# Designing an antibody Fv against ribosomal protein bS6

The target is small ribosomal subunit protein bS6 from Haemophilus ducreyi: MRHYEIVFMVHPDQSEQVPAMIERYTASVTEAGGQVHRLEDWGRRQLAYPINKLHKAHYVLMNVEAPKSVIDELETNFRYNDAVLRNLIVHTKAAVKEASLMAKAKESKTTEVVAEVESKEASE

The starting Fv, with its heavy chain (HC) and light chain (LC) each numbered sequentially, is: VH: QVQLVQSGAEVKKPGASVKVSCKGSGYFDPDDDIHWVRQAPGQRLEWIGEIDPEDGEAKYNQKFKGRVTLTVDISASTAYMELSSLRSEDTAVYYCARLDYDDETDTLYAIWGQGTLVTVSS VL: DVVMTQSPLSLPVTPGEPASISCRSSQSLSSPLGDNALNWYLQKPGQSPQLLIYGASNRASGVPDRFSGSGSGTDFTLKISRVEAEDVGVYYCMQSLFISPTFGQGTKVEIK

The two are predicted to dock like this:
Amino acid sequence: MRHYEIVFMVHPDQSEQVPAMIERYTASVTEAGGQVHRLEDWGRRQLAYPINKLHKAHYVLMNVEAPKSVIDELETNFRYNDAVLRNLIVHTKAAVKEASLMAKAKESKTTEVVAEVESKEASE
Amino acid sequence: QVQLVQSGAEVKKPGASVKVSCKGSGYFDPDDDIHWVRQAPGQRLEWIGEIDPEDGEAKYNQKFKGRVTLTVDISASTAYMELSSLRSEDTAVYYCARLDYDDETDTLYAIWGQGTLVTVSS
Amino acid sequence: DVVMTQSPLSLPVTPGEPASISCRSSQSLSSPLGDNALNWYLQKPGQSPQLLIYGASNRASGVPDRFSGSGSGTDFTLKISRVEAEDVGVYYCMQSLFISPTFGQGTKVEIK
Repeated sequence: MRHYEIVFMVHPDQSEQVPAMIERYTASVTEAGGQVHRLEDWGRRQLAYPINKLHKAHYVLMNVEAPKSVIDELETNFRYNDAVLRNLIVHTKAAVKEASLMAKAKESKTTEVVAEVESKEASE
Repeated sequence: QVQLVQSGAEVKKPGASVKVSCKGSGYFDPDDDIHWVRQAPGQRLEWIGEIDPEDGEAKYNQKFKGRVTLTVDISASTAYMELSSLRSEDTAVYYCARLDYDDETDTLYAIWGQGTLVTVSS
Repeated sequence: DVVMTQSPLSLPVTPGEPASISCRSSQSLSSPLGDNALNWYLQKPGQSPQLLIYGASNRASGVPDRFSGSGSGTDFTLKISRVEAEDVGVYYCMQSLFISPTFGQGTKVEIK
């Protein structure tokens, strides 16, 4: 068992399939005796640059503990699934359970907005 | 090529509302968000929110908490921003913008409306 | 919100000379796939903003190759290899990684 961080991007027109994909991928990990330590569904987001002429994609982040055979299977599934635009699988040294910067940014947004407004005088 | 043409300047009293329109000269791609940004005199640009034309779902800067409403009429190729409970601090130029894709160069470009001056004074 | 800090805030330049503008973010702008969600805009006098650079280093359509962007994480740079008179205006960096994009203070570039 090793720790992995998995990011995959789904075609925005296929966003409705993402819950089922997550369920299947999560099941593949747990049925092999692994664990999902973090799962974040970021929804459809504007891309930093176009991919296949698309400006949006549905992002999913997973941190898993799984056998390499499960990771190889997921990689193959991503490669052959036309709905998956891109993916990245990175080996990590330990479990990651803390919310990502993307999730924390939503939580900390209120705090920083208040501080920025006070320093700028008033909102316009 | 698509252009964004905004409604004309507005003068409002505190407590009133303003509705700014942003009309595209061509097809609104339902996959491209429409953004709203403002710029008060002498200040930096400030993001207000965005709306997804496909499903009408909007995301907002929490600074405006419940005072802003974004809508889109796809059949009219027009987006709208309504800002209520106006304050003098809301005096700014309001812009709509979207990204578009240039097939020939495989690159992005931005389309901005010309801006709408909203003045809030007593 | 992610605070974007530009320097310098004012940049007088001589035509034909290079110019460089720095932008620093309070949080990393690296996307989950390693791309950087940092953009550069130019607002010429009396005009709407125009996109110059997206994804830290990609020139927008129609932008001259004298403009280039670099950097990653929290530190980013816009360079103009040879400033022309039409390049005057206020340059803004903008992060687009988080739900609420935020802009830098702006750098006013003017011919001295």

All structures and binding outcomes here are computed predictions, and none has been checked by experiment.

## Step 1: HC position 108

Does HC p.Leu108Trp make this Fv a better binder? No, it is predicted to be a worse one.

The mutation replaces a branched aliphatic side chain in CDR-H3 with a much larger indole. Neither version of the Fv is placed reliably on the target, so contacts cannot explain the decline. The starting design remains the baseline, the design on which the next step builds.

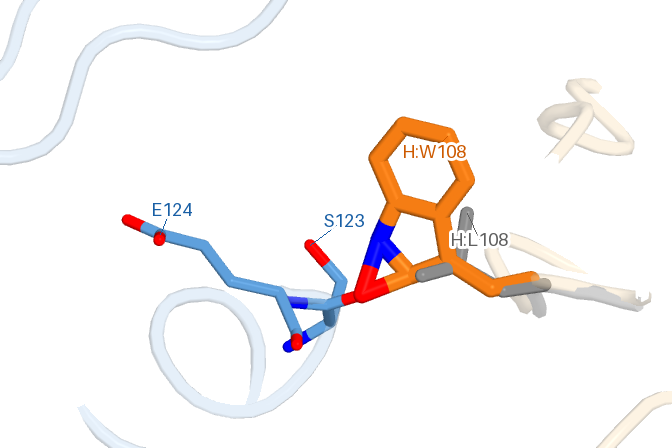
HC p.Leu108Trp near target Ser123 and Glu124, with the old binder laid onto the new pose, the old side chain gray, the new one orange and target residues blue. Only one of the repeated predictions is pictured each time, with dashes for its possible hydrogen bonds; the text goes by what most predictions agree on, which may be fewer bonds.

## Step 2: HC position 101 and LC position 27

What do HC p.Tyr101Ser and LC p.Gln27Thr together do to binding? They weaken predicted binding.

CDR-H3 loses an aromatic ring, while CDR-L1 trades an amide for a shorter, branched alcohol. With no trustworthy binding geometry and two simultaneous changes, this step cannot assign blame to either. Both are dropped.

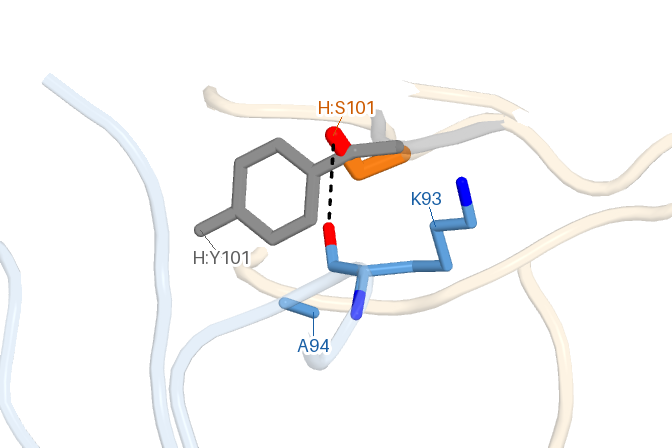
HC p.Tyr101Ser with target Lys93 and Ala94, the old binder superposed on the new pose.

## Step 3: HC position 32

What is the expected binding outcome of HC p.Asp32Gly? Probably diminished binding.

Glycine removes a carboxylate from CDR-H1 and frees the backbone. A looser loop could be costly, but that is conjecture, since the complex is uncertain before and after. HC Asp32 stays.

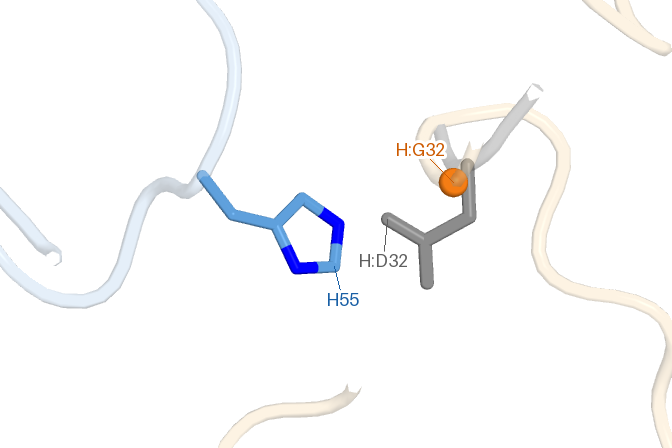
HC p.Asp32Gly beside target His55.

## Step 4: LC positions 33 and 54

Do LC p.Leu33Tyr and LC p.Tyr54Trp help the Fv stick to the target? No, they make modelled binding worse.

Both add aromatic bulk, the first in CDR-L1 and the second in the framework. The Fv still finds no convincing position on the target, and the two effects cannot be separated. The baseline is unchanged.

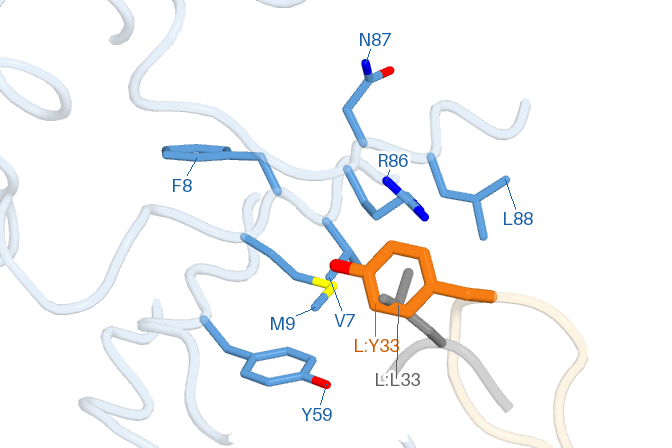
LC p.Leu33Tyr among target Val7, Met9, Tyr59, Arg86, Asn87 and Leu88.

## Step 5: HC position 59

What is the verdict on HC p.Lys59Asp? Detrimental, according to the prediction.

A long, positive side chain in CDR-H2 becomes short and negative. Without a dependable pose for either design, there is no telling whether charge or reach matters more. HC Lys59 is retained.

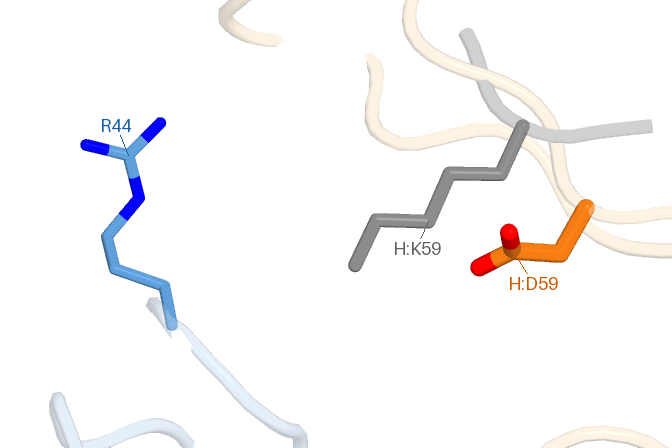
HC p.Lys59Asp beside target Arg44.

## Step 6: HC positions 35 and 101

Does the variant with HC p.His35Thr and HC p.Tyr101Asp represent an improvement in binding? No, it is a predicted regression.

CDR-H1 and CDR-H3 each lose a ring, and CDR-H3 gains a negative charge. The interface remains unresolved, so the decline cannot be traced to a contact or to one mutation. Neither is carried forward.

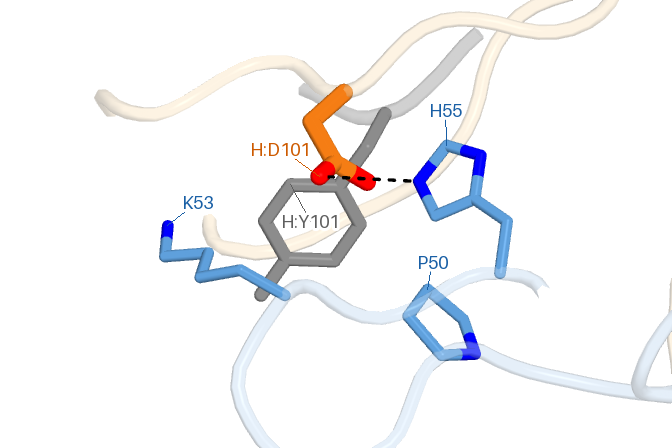
HC p.Tyr101Asp with target Pro50, Lys53 and His55.

## Step 7: LC position 99

Does LC p.Ile99Glu make this Fv a better binder? No, it is predicted to be about the same.

Replacing a hydrophobic CDR-L3 side chain with a carboxylate is a substantial chemical change, yet the placement of the Fv stays doubtful. Such a tie says little about what the position needs in a formed interface. The baseline keeps isoleucine.

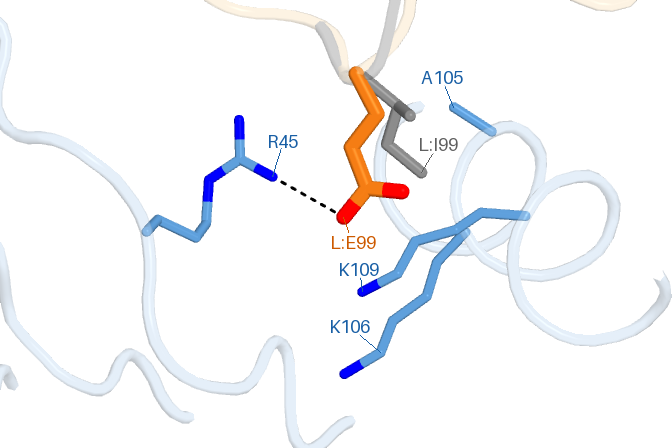
LC p.Ile99Glu with target Arg45, Ala105, Lys106 and Lys109, the old binder overlaid on the new pose.

## Step 8: LC position 27

What does LC p.Gln27Thr alone do to binding? It weakens computed binding.

This isolates the CDR-L1 half of step 2, although no reliable contacts show why it hurts. The threonine may have contributed to that earlier decline, while the effect of HC p.Tyr101Ser alone remains unknown. LC Gln27 stays.

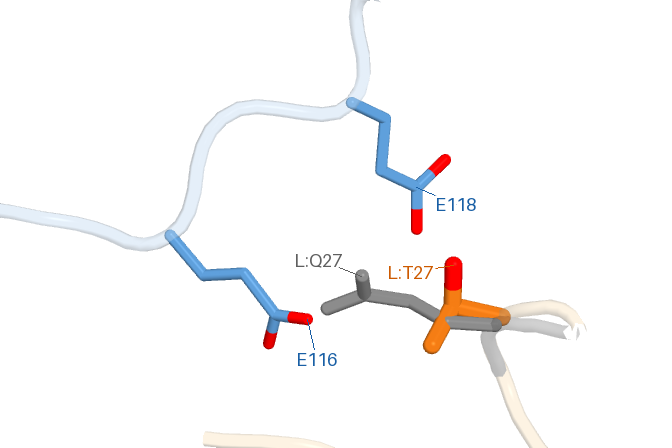
LC p.Gln27Thr with target Glu116 and Glu118, the old binder superposed on the new pose.

## Step 9: HC position 54

What is the expected binding outcome of HC p.Glu54Tyr? Probably improved binding.

Where the glutamate version has no settled placement, this one adopts a credible pose. HC Tyr54, in CDR-H2, hydrogen-bonds to Glu16 on a target helix and rests against Arg44 on a target strand.

Tyrosine plausibly suits this spot because its ring can lie along an arginine and its hydroxyl can donate a hydrogen bond to a carboxylate that glutamate would repel. This variant becomes the baseline.

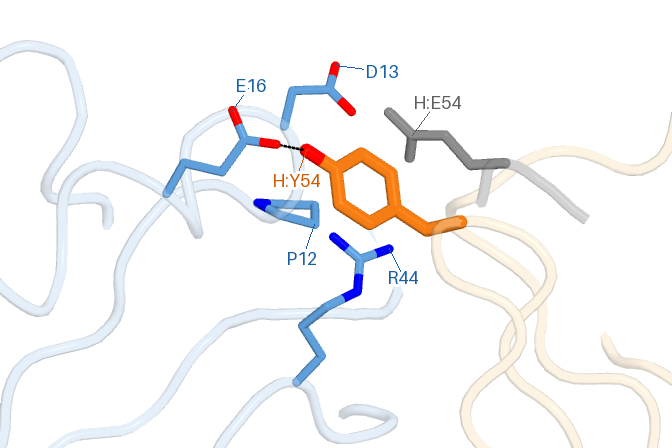
HC p.Glu54Tyr with target Pro12, Asp13, Glu16 and Arg44.

## Step 10: HC position 101

Does HC p.Tyr101Arg help the Fv stick to the target? No, it makes predicted binding far worse.

In the baseline, this CDR-H3 tyrosine lies against Pro50 and Lys53 in a target loop. With arginine, the whole Fv loses its well-defined pose.

A ring offers a flat surface to proline and to the hydrocarbon stem of lysine, so losing it is a likely cause, perhaps compounded by a positive charge near target Lys53. The serine and aspartate variants also lack the ring and fare worse, though each carries a second mutation. HC Tyr101 stays.

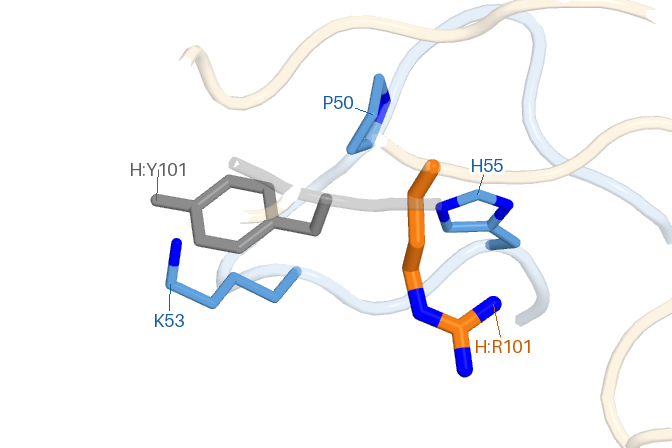
HC p.Tyr101Arg with target Pro50, Lys53 and His55.

## Step 11: LC position 32

What is the verdict on LC p.Pro32Met? Neutral, as far as the prediction can tell.

The CDR-L1 proline sits against Val7 and Trp42 on the target's strands. Methionine keeps target Val7, gives up Trp42 and reaches Glu5 and Leu88.

Elsewhere, HC Asp33 and HC His35 pick up target Gln46, and the backbone of HC Ala58 hydrogen-bonds to target Lys109. Meanwhile, HC Asp52, HC Leu108 and LC Ile99 lose their packing with target Arg44, His55 and Lys106, respectively. The gains and losses appear to cancel, and the baseline keeps proline.

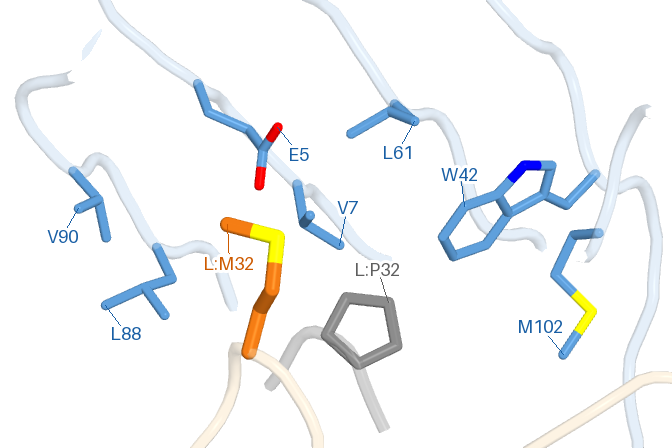
LC p.Pro32Met among target Glu5, Val7, Trp42 and Leu88.

## Step 12: LC position 37

Does the LC p.Ala37Phe variant represent an improvement in binding? Yes, a large predicted improvement.

Alanine in CDR-L1 only grazes target Ala48, whereas phenylalanine presses against both Leu47 and Ala48 in that loop. The ring probably fills space beside a nonpolar patch that a methyl group cannot cover.

The benefit may extend further. Salt bridges form between HC Asp103 and target Lys53 and between LC Asp35 and target Arg86, and the backbones of LC Gly55 and target Ala48 share a hydrogen bond. HC Asp52 does lose its packing against target Arg44. The new baseline carries LC Phe37 along with HC Tyr54.

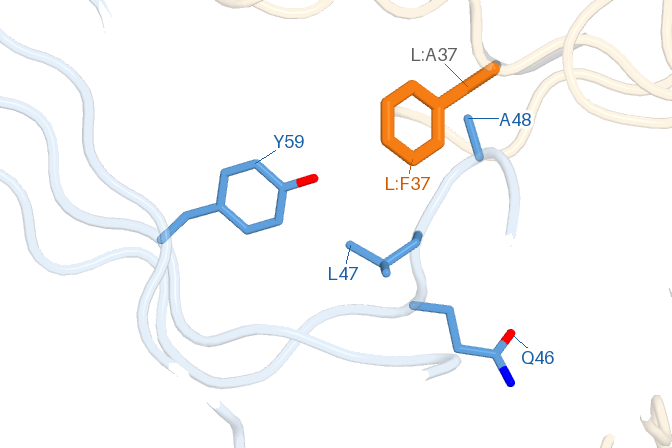
LC p.Ala37Phe with target Gln46, Leu47, Ala48 and Tyr59.

## Step 13: HC position 108 and LC position 33

Do HC p.Leu108Trp and LC p.Leu33Phe make this Fv a better binder? Yes, they are predicted to.

In CDR-H3, HC Leu108 touches only target Pro50. Tryptophan spreads along the target from Gln46 through Pro50, and both contacts and hydrogen-bonds to His55. In CDR-L1, LC Phe33 keeps leucine's contacts with target Val7, Met9, Asn87 and Leu88, adds Tyr59, and leans on Arg86 in place of a backbone hydrogen bond to it.

Broader packing seems to outweigh the loss of the HC Asp103 salt bridge and the LC Gly55 hydrogen bond gained in step 12. Neither mutation can claim the credit alone. The same tryptophan is unfavorable in step 1, so either its value depends on the surrounding design or the phenylalanine compensates for it. Both join the baseline.

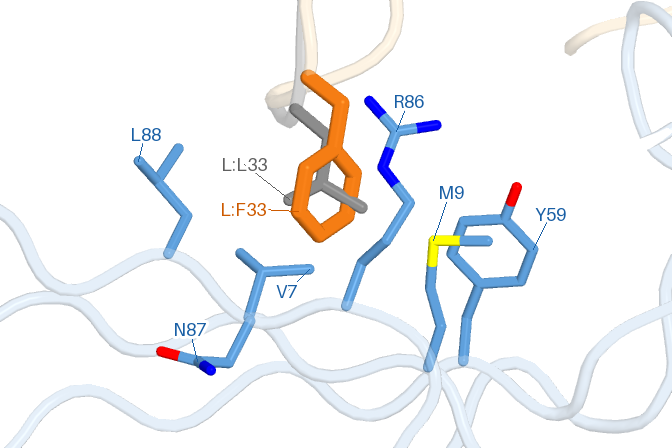
LC p.Leu33Phe among target Val7, Met9, Tyr59, Arg86, Asn87 and Leu88.

## Step 14: LC position 98

What does LC p.Phe98Tyr do to binding? Nothing notable; modelled binding holds steady.

Either CDR-L3 ring lies against Leu101, Met102 and Ala105 on a target helix, a nonpolar surface that presumably offers the added hydroxyl little. Elsewhere, HC Val37 and HC Gln43 gain contacts near the target's C terminus, and HC Trp108 loses target Gln46, with no clear net effect. The baseline keeps phenylalanine.

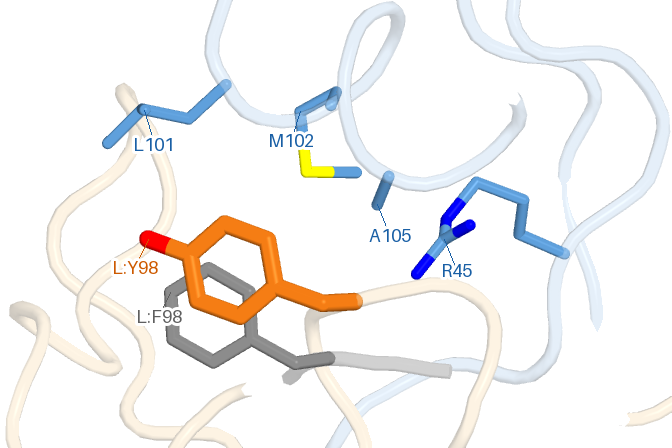
LC p.Phe98Tyr with target Arg45, Leu101, Met102 and Ala105.

## What the predictions favor

The best design overall is the one from step 13: VH: QVQLVQSGAEVKKPGASVKVSCKGSGYFDPDDDIHWVRQAPGQRLEWIGEIDPYDGEAKYNQKFKGRVTLTVDISASTAYMELSSLRSEDTAVYYCARLDYDDETDTWYAIWGQGTLVTVSS VL: DVVMTQSPLSLPVTPGEPASISCRSSQSLSSPFGDNFLNWYLQKPGQSPQLLIYGASNRASGVPDRFSGSGSGTDFTLKISRVEAEDVGVYYCMQSLFISPTFGQGTKVEIK

It carries HC p.Glu54Tyr, HC p.Leu108Trp, LC p.Leu33Phe and LC p.Ala37Phe. Its interface is confidently modelled, and its predicted binding is far better than that of the starting design.

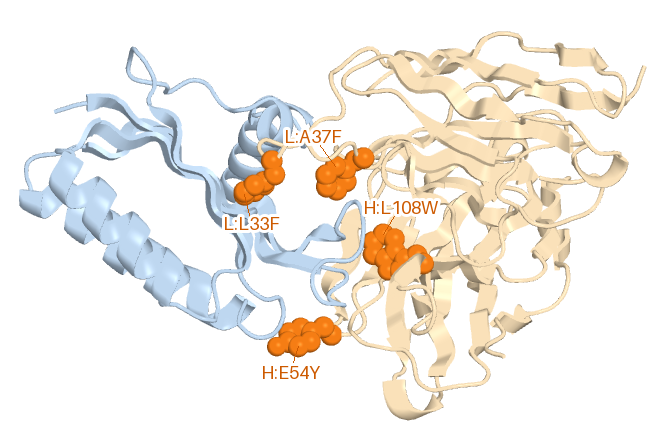
The whole final complex, with the target pale blue, the binder pale orange and side chains that differ from the start as orange spheres.

The predictions favor aromatic side chains around the target segment from Gln46 to His55, supplied by LC Phe37, LC Tyr54, HC Tyr101 and HC Trp108. Single mutations make the strongest case for LC Phe37 and HC Tyr101. Tyrosine is also favored at HC position 54, where it still rests on target Arg44 in the final design, though without its hydrogen bond to Glu16. Nonpolar LC Pro32 and LC Phe33 cover the target's strands around Val7, while either phenylalanine or tyrosine at LC position 98 suits the helix around Met102.

Acidic side chains complement the target's basic residues in the final model. HC Asp33 and HC Asp52 pair with target Lys56, HC Asp52 also with Arg44, and LC Asp35 with Arg86.

The predictions argue most strongly against arginine at HC position 101. They also disfavor HC p.Asp32Gly, HC p.Lys59Asp and LC p.Gln27Thr, although these are tested only before a reliable pose emerges. Bulk alone is not enough, as steps 1 and 4 show: the favored rings are those with a matching target surface to lie against.